# Mutating a nanobody against a Selenomonas DUF739 protein

The surface this nanobody covers on its target, a DUF739 domain-containing protein from Selenomonas, combines hydrophobic helical residues, polar loops and the N-terminal segment.

Target sequence: MGAQFNYNKLKGRIVEKLGSQTALATQMGISAITLTQKLKGRVAFKNDEILHMSRILDIPSNDIPVYFFCNED

Starting nanobody: QVQLQESGGGLVQAGGSLRLSCAASEHILDIQAYGWFRQAPGKEREFVAAIFGGIGLIYYADSVKGRFTISRDNAKRTQYLQMSSLKPEDTAVYYCAAKFPKRTGDEKTLSIYWGQGTQVTVSS

The predicted pose of the binder on its target:
């Protein structure tokens, strides 16, 4: 097993851009519980959700795998 | 248990090409992403290329864009990294990766599965 990858960078970006995960869930149109399950790796982000989140969080397309090719935290 | 096996690494002169292959031991259901990462001596493992979904979204690191191409043949359960215009700084162990759900007891979580790695050495 090589280097570990987790959602900490994504969580950090969420706080940086929006102040809270709840704020992100509202903009995505999903419940805060659902977003928590996705960030724990229990439920996958769909491709359209990844693109939508990337627009909200101002993530360049080239950086998407840095934020989303991750294990659960 | 799914196993990933890389092949196609080796020694190549700068400017040359290699194609890396990564075969899965069984068909992977509910795949989220396939990818290639690399780790040079003394450095952390870094992203190289990825496909999210089947043939949906393809991404490359800036350092390889225009020179490397990721692709997949689902019938052969194999993903490829075509590497062209190789430079000495591309020297690294290259790892393939697949992200998909793993069940542990009653829980299912997305996990990254890694291959063993294949050495690519680019001489000047």
């Amino acid at each position: 097993m090589g280097a570990q990858f987790n959602y900490n960078k994504l969580k950090g970006r969420i706080v940086e851009k929006l102040g809270s995960q709840t704020a992100l869930a509202t903009q995505m149109g999903i419940s805060a519980i659902t977003l928590t399950q996705k960030l724990k790796g229990r439920v996958a982000f769909k491709n359209d959700e990844i693109l939508h989140m990337s627009r909200i969080l101002d993530i360049p397309s080239n950086d998407i795998p840095v934020y989303f090719f991750c294990n659960e935290d | 248990q799914v196993q990933l096996q890389e092949s196609g690494g080796g020694l190549v002169q700068a400017g040359g090409s290699l194609r890396l292959s990564c075969a899965a031991s069984e068909h992977i259901l509910d795949i989220q992403a396939y990818g290639w990462f690399r780790q040079a001596p003394g450095k952390e493992r870094e992203f190289v290329a990825a496909i999210f979904g089947g043939i949906g979204l393809i991404y490359y690191a800036d350092s390889v864009k225009g020179r490397f191409t990721i692709s997949r043949d689902n019938a052969k359960r194999t993903q490829y990294l075509q590497m062209s215009s190789l430079k000495p700084e591309d020297t690294a162990v290259y790892y393939c990766a697949a992200k998909f759900p793993k069940r542990t007891g009653d829980e299912k979580t997305l996990s990254i599965y890694w291959g063993q790695g294949t050495q690519v050495t680019v001489s000047s």

Every structure and binding outcome here comes from computation rather than experiment. Residues are numbered sequentially along each chain, not by an antibody scheme. Each mutant is built on and compared with the template, the best design so far.

## The CDRs around target F69 and R42

The first mutant combines Y34I and G35V in CDR1, where both original residues graze target F69. Predicted status of the pair: affinity diminished versus the template. The mutant cannot be placed reliably on the target, so contacts offer no explanation.

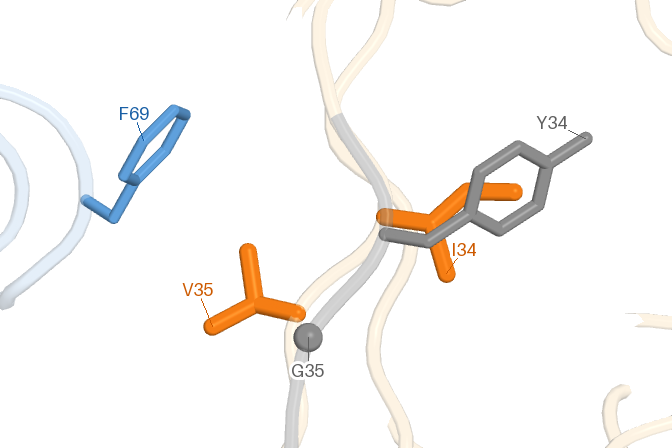
G35V and Y34I near target F69, with old side chains gray, new ones orange and target residues blue. Dashes in these pictures mark polar contacts in a single prediction; the discussion ignores those that don't recur across predictions.

F52Y alters a CDR2 ring lying against target I50, P65, F68 and F69, while I112T alters a CDR3 contact with target F5, F69, C70 and N71. The computed binding verdict: worsened. The pose is uncertain, but both mutations bring hydroxyls to largely hydrophobic surroundings, which may be costly.

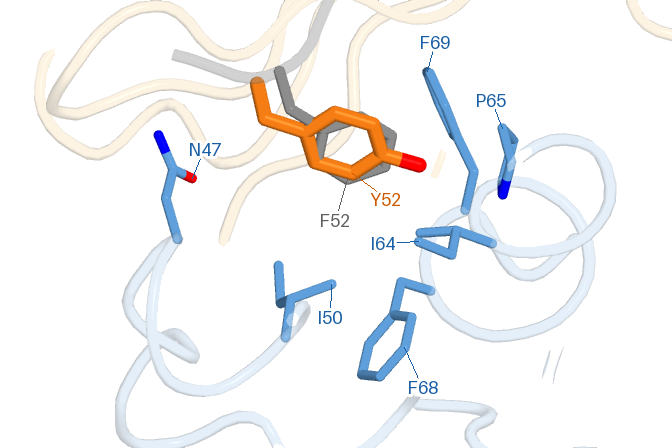
F52Y beside target I50, P65, F68 and F69.

F52L replaces the same ring, alongside T109V at a contact with target E72. Introduced into the template, they produce no net change in predicted binding. The pose shifts, binder L52 keeps only target F69, and binder V109 meets target Q4. The ring appears dispensable, but a tie leaves the template unchanged.

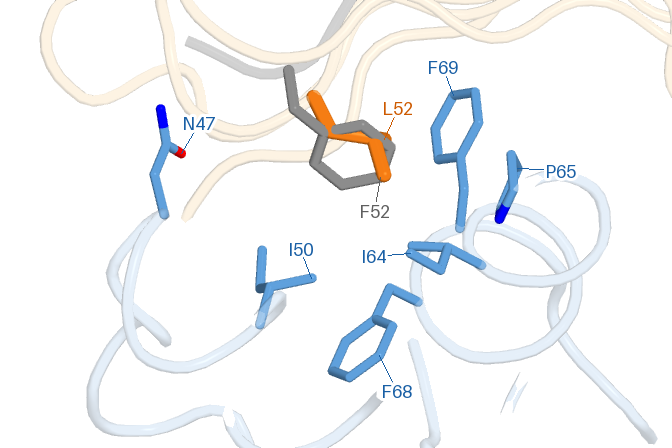
F52L beside target I50, P65, F68 and F69.

P101L changes a CDR3 proline with no consistent target contact. Once it is made, the modelled interaction is preserved. The leucine only skims target G41, R42 and A44, probably burying too little surface to matter.

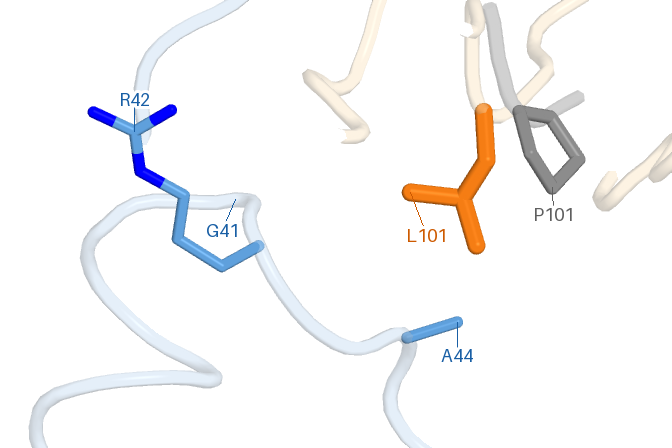
P101L near target G41, R42 and A44.

Y34I and G35Y revisit the pair near target F69, joined by S111G at a faint contact with target N71. Their predicted status: affinity greatly diminished. No dependable pose emerges. Tyrosine may not fit where glycine sat, though the other mutations could contribute.

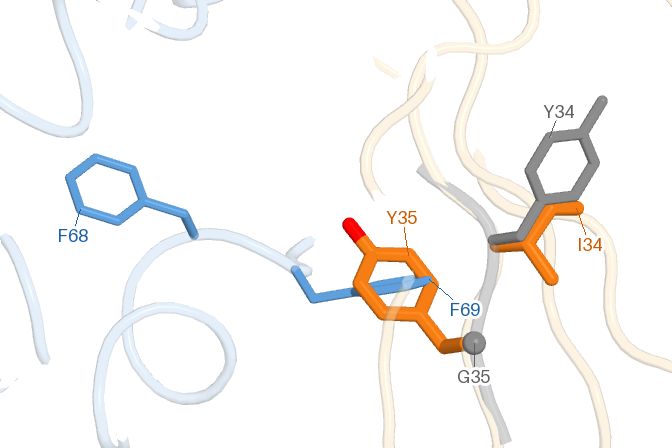
G35Y and Y34I near target F68 and F69, with the mutant laid onto the template's pose.

K108N removes a CDR3 charge that brushes target G41 and R42. The verdict on predicted binding: steady. The asparagine stays at the fringe of target R42. In a shifted pose, binder L110 gains a backbone hydrogen bond with target F5, while binder K99 loses its bonds to target Y7 and C70, plausibly an even trade.

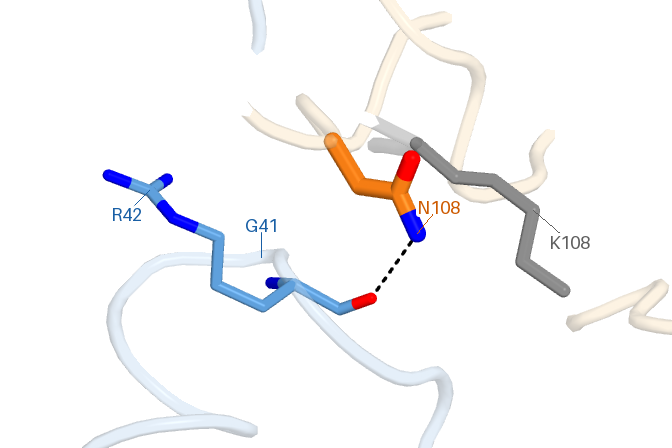
K108N near target G41 and R42.

## CDR2 and the helices at target N47 and P65

The next mutant combines G35F near target F69, L57F at a contact with target N47 and L51, and T109L at the contact with target E72. Together they produce a large loss in predicted binding, and the complex cannot be modelled with confidence. Crowding at binder position 35 is again possible, but is not tested alone.

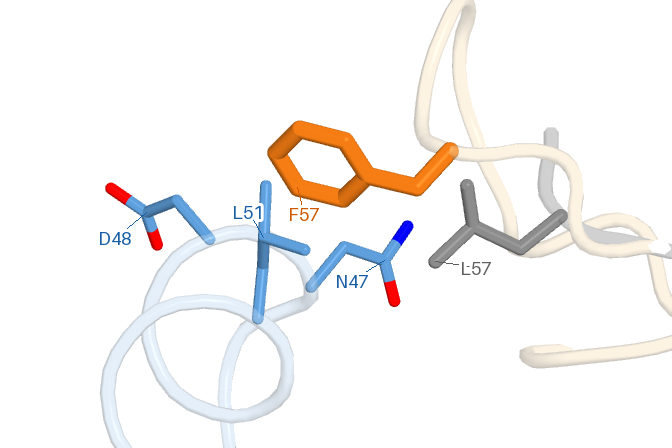
L57F beside target N47, D48 and L51.

Y59H shrinks a CDR2 ring resting on target S61, I64 and P65. With histidine in place, the interaction is expected to be preserved. As the pose shifts, histidine loses target I64, keeps the other partners and hydrogen-bonds to the backbone of target S61, perhaps offsetting the lost packing.

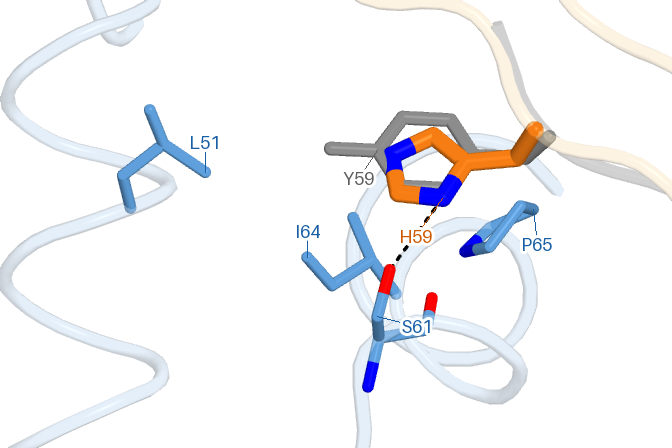
Y59H beside target S61, I64 and P65.

F52I, G54D and K108N arrive together, still on the starting design. The phenylalanine covers the patch around target F68, the glycine has no lasting contact, and the lysine skirts target G41 and R42. Predicted status: affinity improved, and all three mutations enter the template.

In the shifted pose, binder I52 retains target P65, and binder D54 lies against target K46, whose positive charge should suit it. Binder I52, D54 and I55 all make backbone hydrogen bonds to target N47, and the aspartate also bonds to that residue's backbone. This network plausibly explains the gain. K108N was neutral alone, but neither CDR2 mutation is isolated.

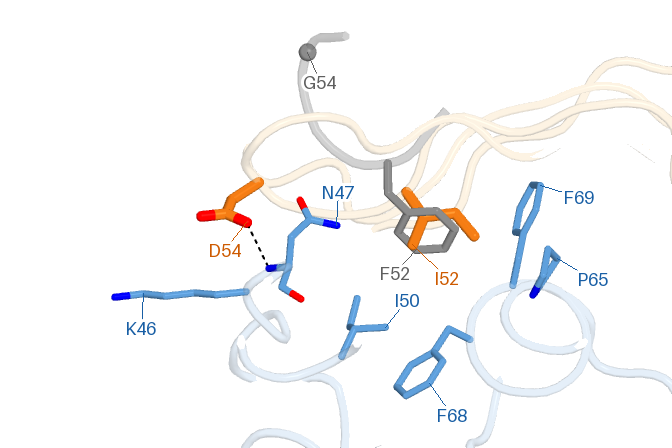
F52I and G54D beside target K46, N47, P65 and F69.

## The target's N-terminal strand and helical face

A33G removes a contact with target F69, D54S replaces the aspartate at target K46 and N47, and I112R changes a residue now against target A3 and F69. The computed binding verdict: worsened. Without a trustworthy pose, lost packing, a disturbed CDR2 network and a buried charge all remain candidate causes.

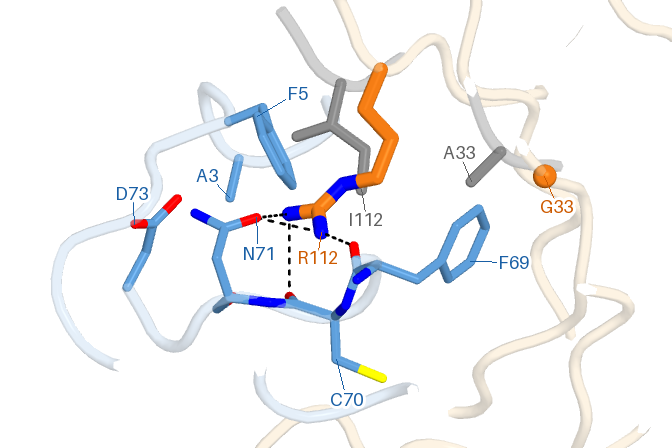
I112R and A33G near target A3, F5 and F69.

G53F and I55S change residues that respectively graze and hold target N47, while S111H changes one lightly touching target A3, Q4 and F5. Introduced into the template, they produce a loss in predicted binding. The mutant's placement is too uncertain to show why.

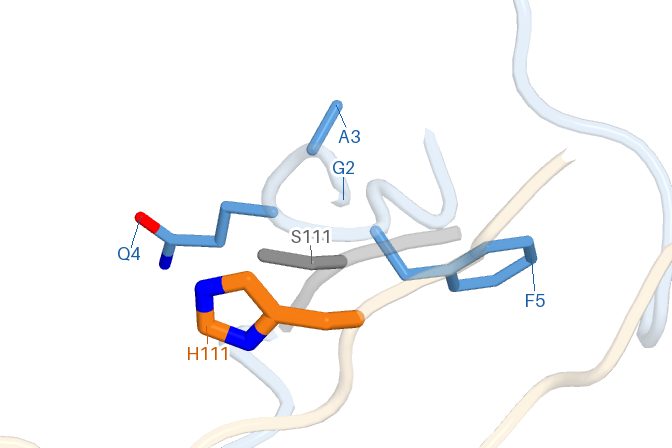
S111H beside target G2, A3, Q4 and F5.

S111Y changes that same serine alone. Once it is made, the modelled interaction is strengthened, and the mutant becomes the template. The tyrosine lies against target A3 and Q4, suggesting that its broad ring covers strand surface that serine could hardly reach.

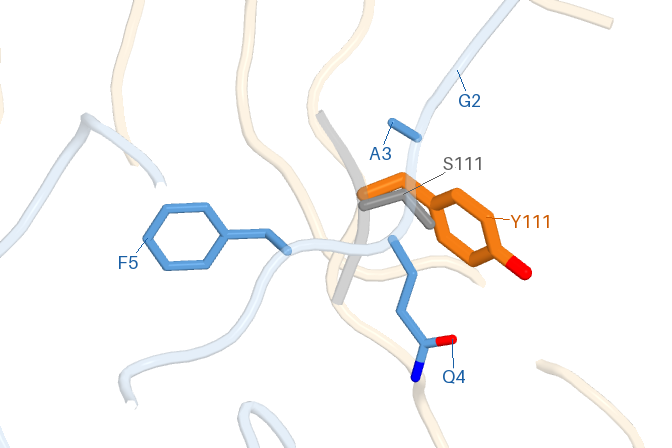
S111Y beside target G2, A3, Q4 and F5.

I55L swaps isomers at a residue that touches and hydrogen-bonds to target N47. Its predicted status: affinity diminished. Leucine makes the same contacts, so these do not explain the loss. Isoleucine's branching near the backbone may better support the loop's shape.

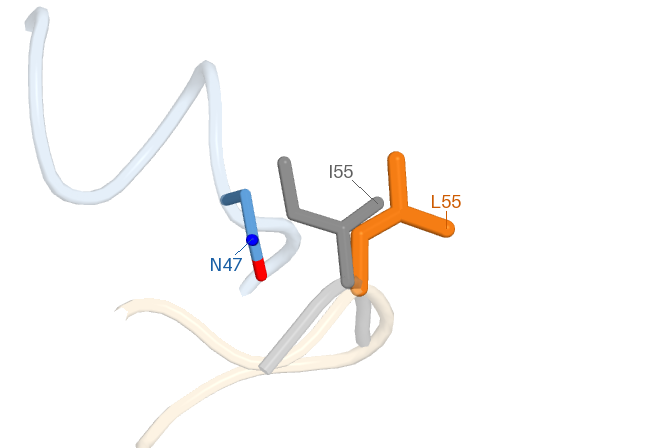
I55L beside target N47.

Y34V removes the CDR1 ring at the edge of target F69. The verdict on modelled binding: worsened. Valine makes equally slight contact, and binder I112 even gains target N71. The tyrosine may instead support the nanobody's own structure, which would also fit the mutants carrying Y34I.

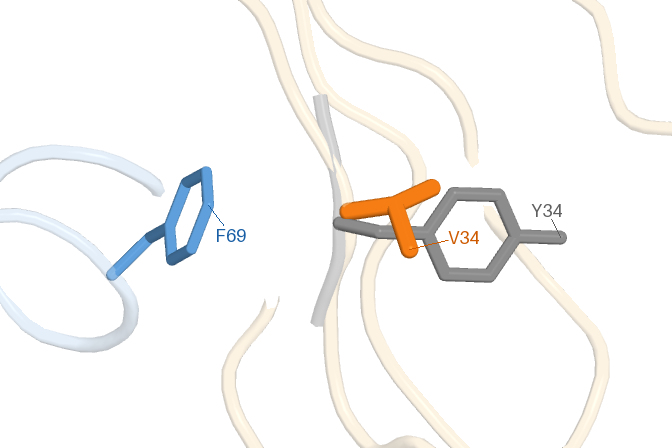
Y34V near target F69.

Y59H and Y111K replace the tyrosines resting on target I64 and P65 and on target A3 and Q4, respectively. In the template, they produce a large loss in predicted binding. Histidine keeps only target P65, lysine scarcely reaches the strand, and binder I52 and I55 lose their hydrogen bonds to target N47. Lysine cannot take all the blame with certainty, because Y59H was tolerated only on an earlier template with a different CDR2.

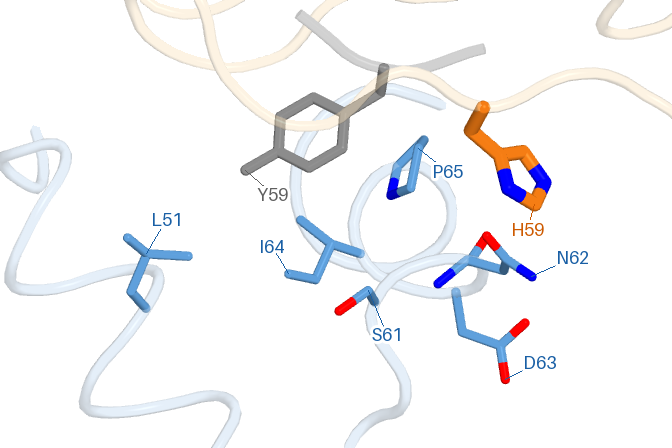
Y59H near target S61, N62, I64 and P65.

Y59L alone replaces the ring on target I64 and P65. Once it is made, the computed interaction is severely undermined. Leucine keeps both partners, but binder I52 loses target P65 and binder I55 loses its bond to target N47. In this template, tyrosine may help position the rest of CDR2.

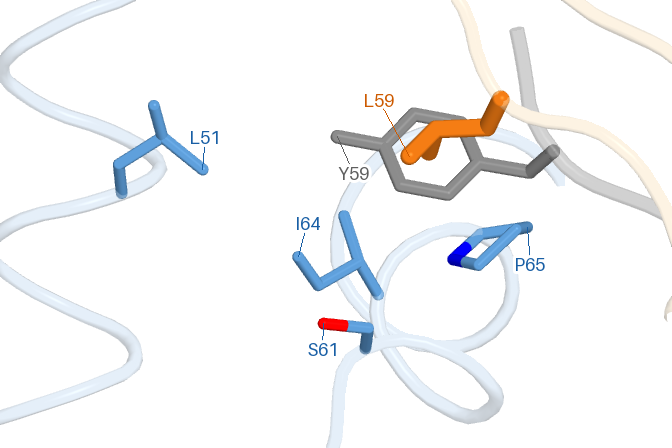
Y59L beside target S61, I64 and P65.

L57Q changes the leucine against target N47 and L51, and I112M changes the isoleucine against target A3 and F69. Predicted status of the pair: affinity improved, and both are carried forward. Glutamine only brushes target N47. Methionine keeps the backbone hydrogen bond with target A3 and nestles against target F5 and F69, while binder F47 gains contact with target F69 and binder A97 loses it. A flexible hydrophobic chain may fit this spot better, though neither mutation is tested alone.

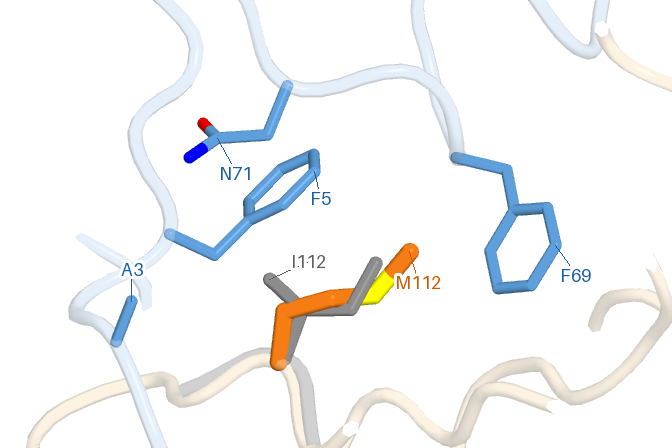
I112M beside target A3, F5, F69 and N71.

## The whole interface

The best design carries F52I, G54D, L57Q, K108N, S111Y and I112M. It is predicted to bind far better than the starting nanobody, and its interface is modelled with confidence.

Final sequence: QVQLQESGGGLVQAGGSLRLSCAASEHILDIQAYGWFRQAPGKEREFVAAIIGDIGQIYYADSVKGRFTISRDNAKRTQYLQMSSLKPEDTAVYYCAAKFPKRTGDENTLYMYWGQGTQVTVSS

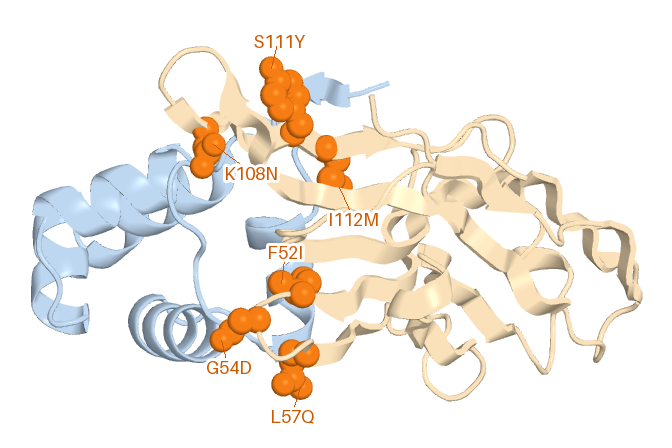
The final complex, with the target pale blue, the binder pale orange and side chains that differ from the start as orange spheres.

The predictions favor a binder that surrounds target F69 with nonpolar surface, here from binder A33, F37, F47, A50, M112 and the hydrocarbon stem of K99. Polar contacts border this core: binder E107 forms a salt bridge with target R42, and binder D62 and K65 hydrogen-bond to target N62.

At target K46 and N47, they favor a CDR2 that offers backbone hydrogen bonds, with isoleucines at 52 and 55, aspartate at 54, and tyrosine at 59 resting on target I64 and P65. Along the target's N-terminal strand, they favor backbone pairing by binder L110 and M112, with tyrosine at 111 between them.

The clearest mutations to avoid are Y34V, I55L and especially Y59L, each of which lowers predicted binding alone. Larger residues at binder position 35 and polar or charged ones at 112 also look unfavorable, although they appear only in combination with other mutations.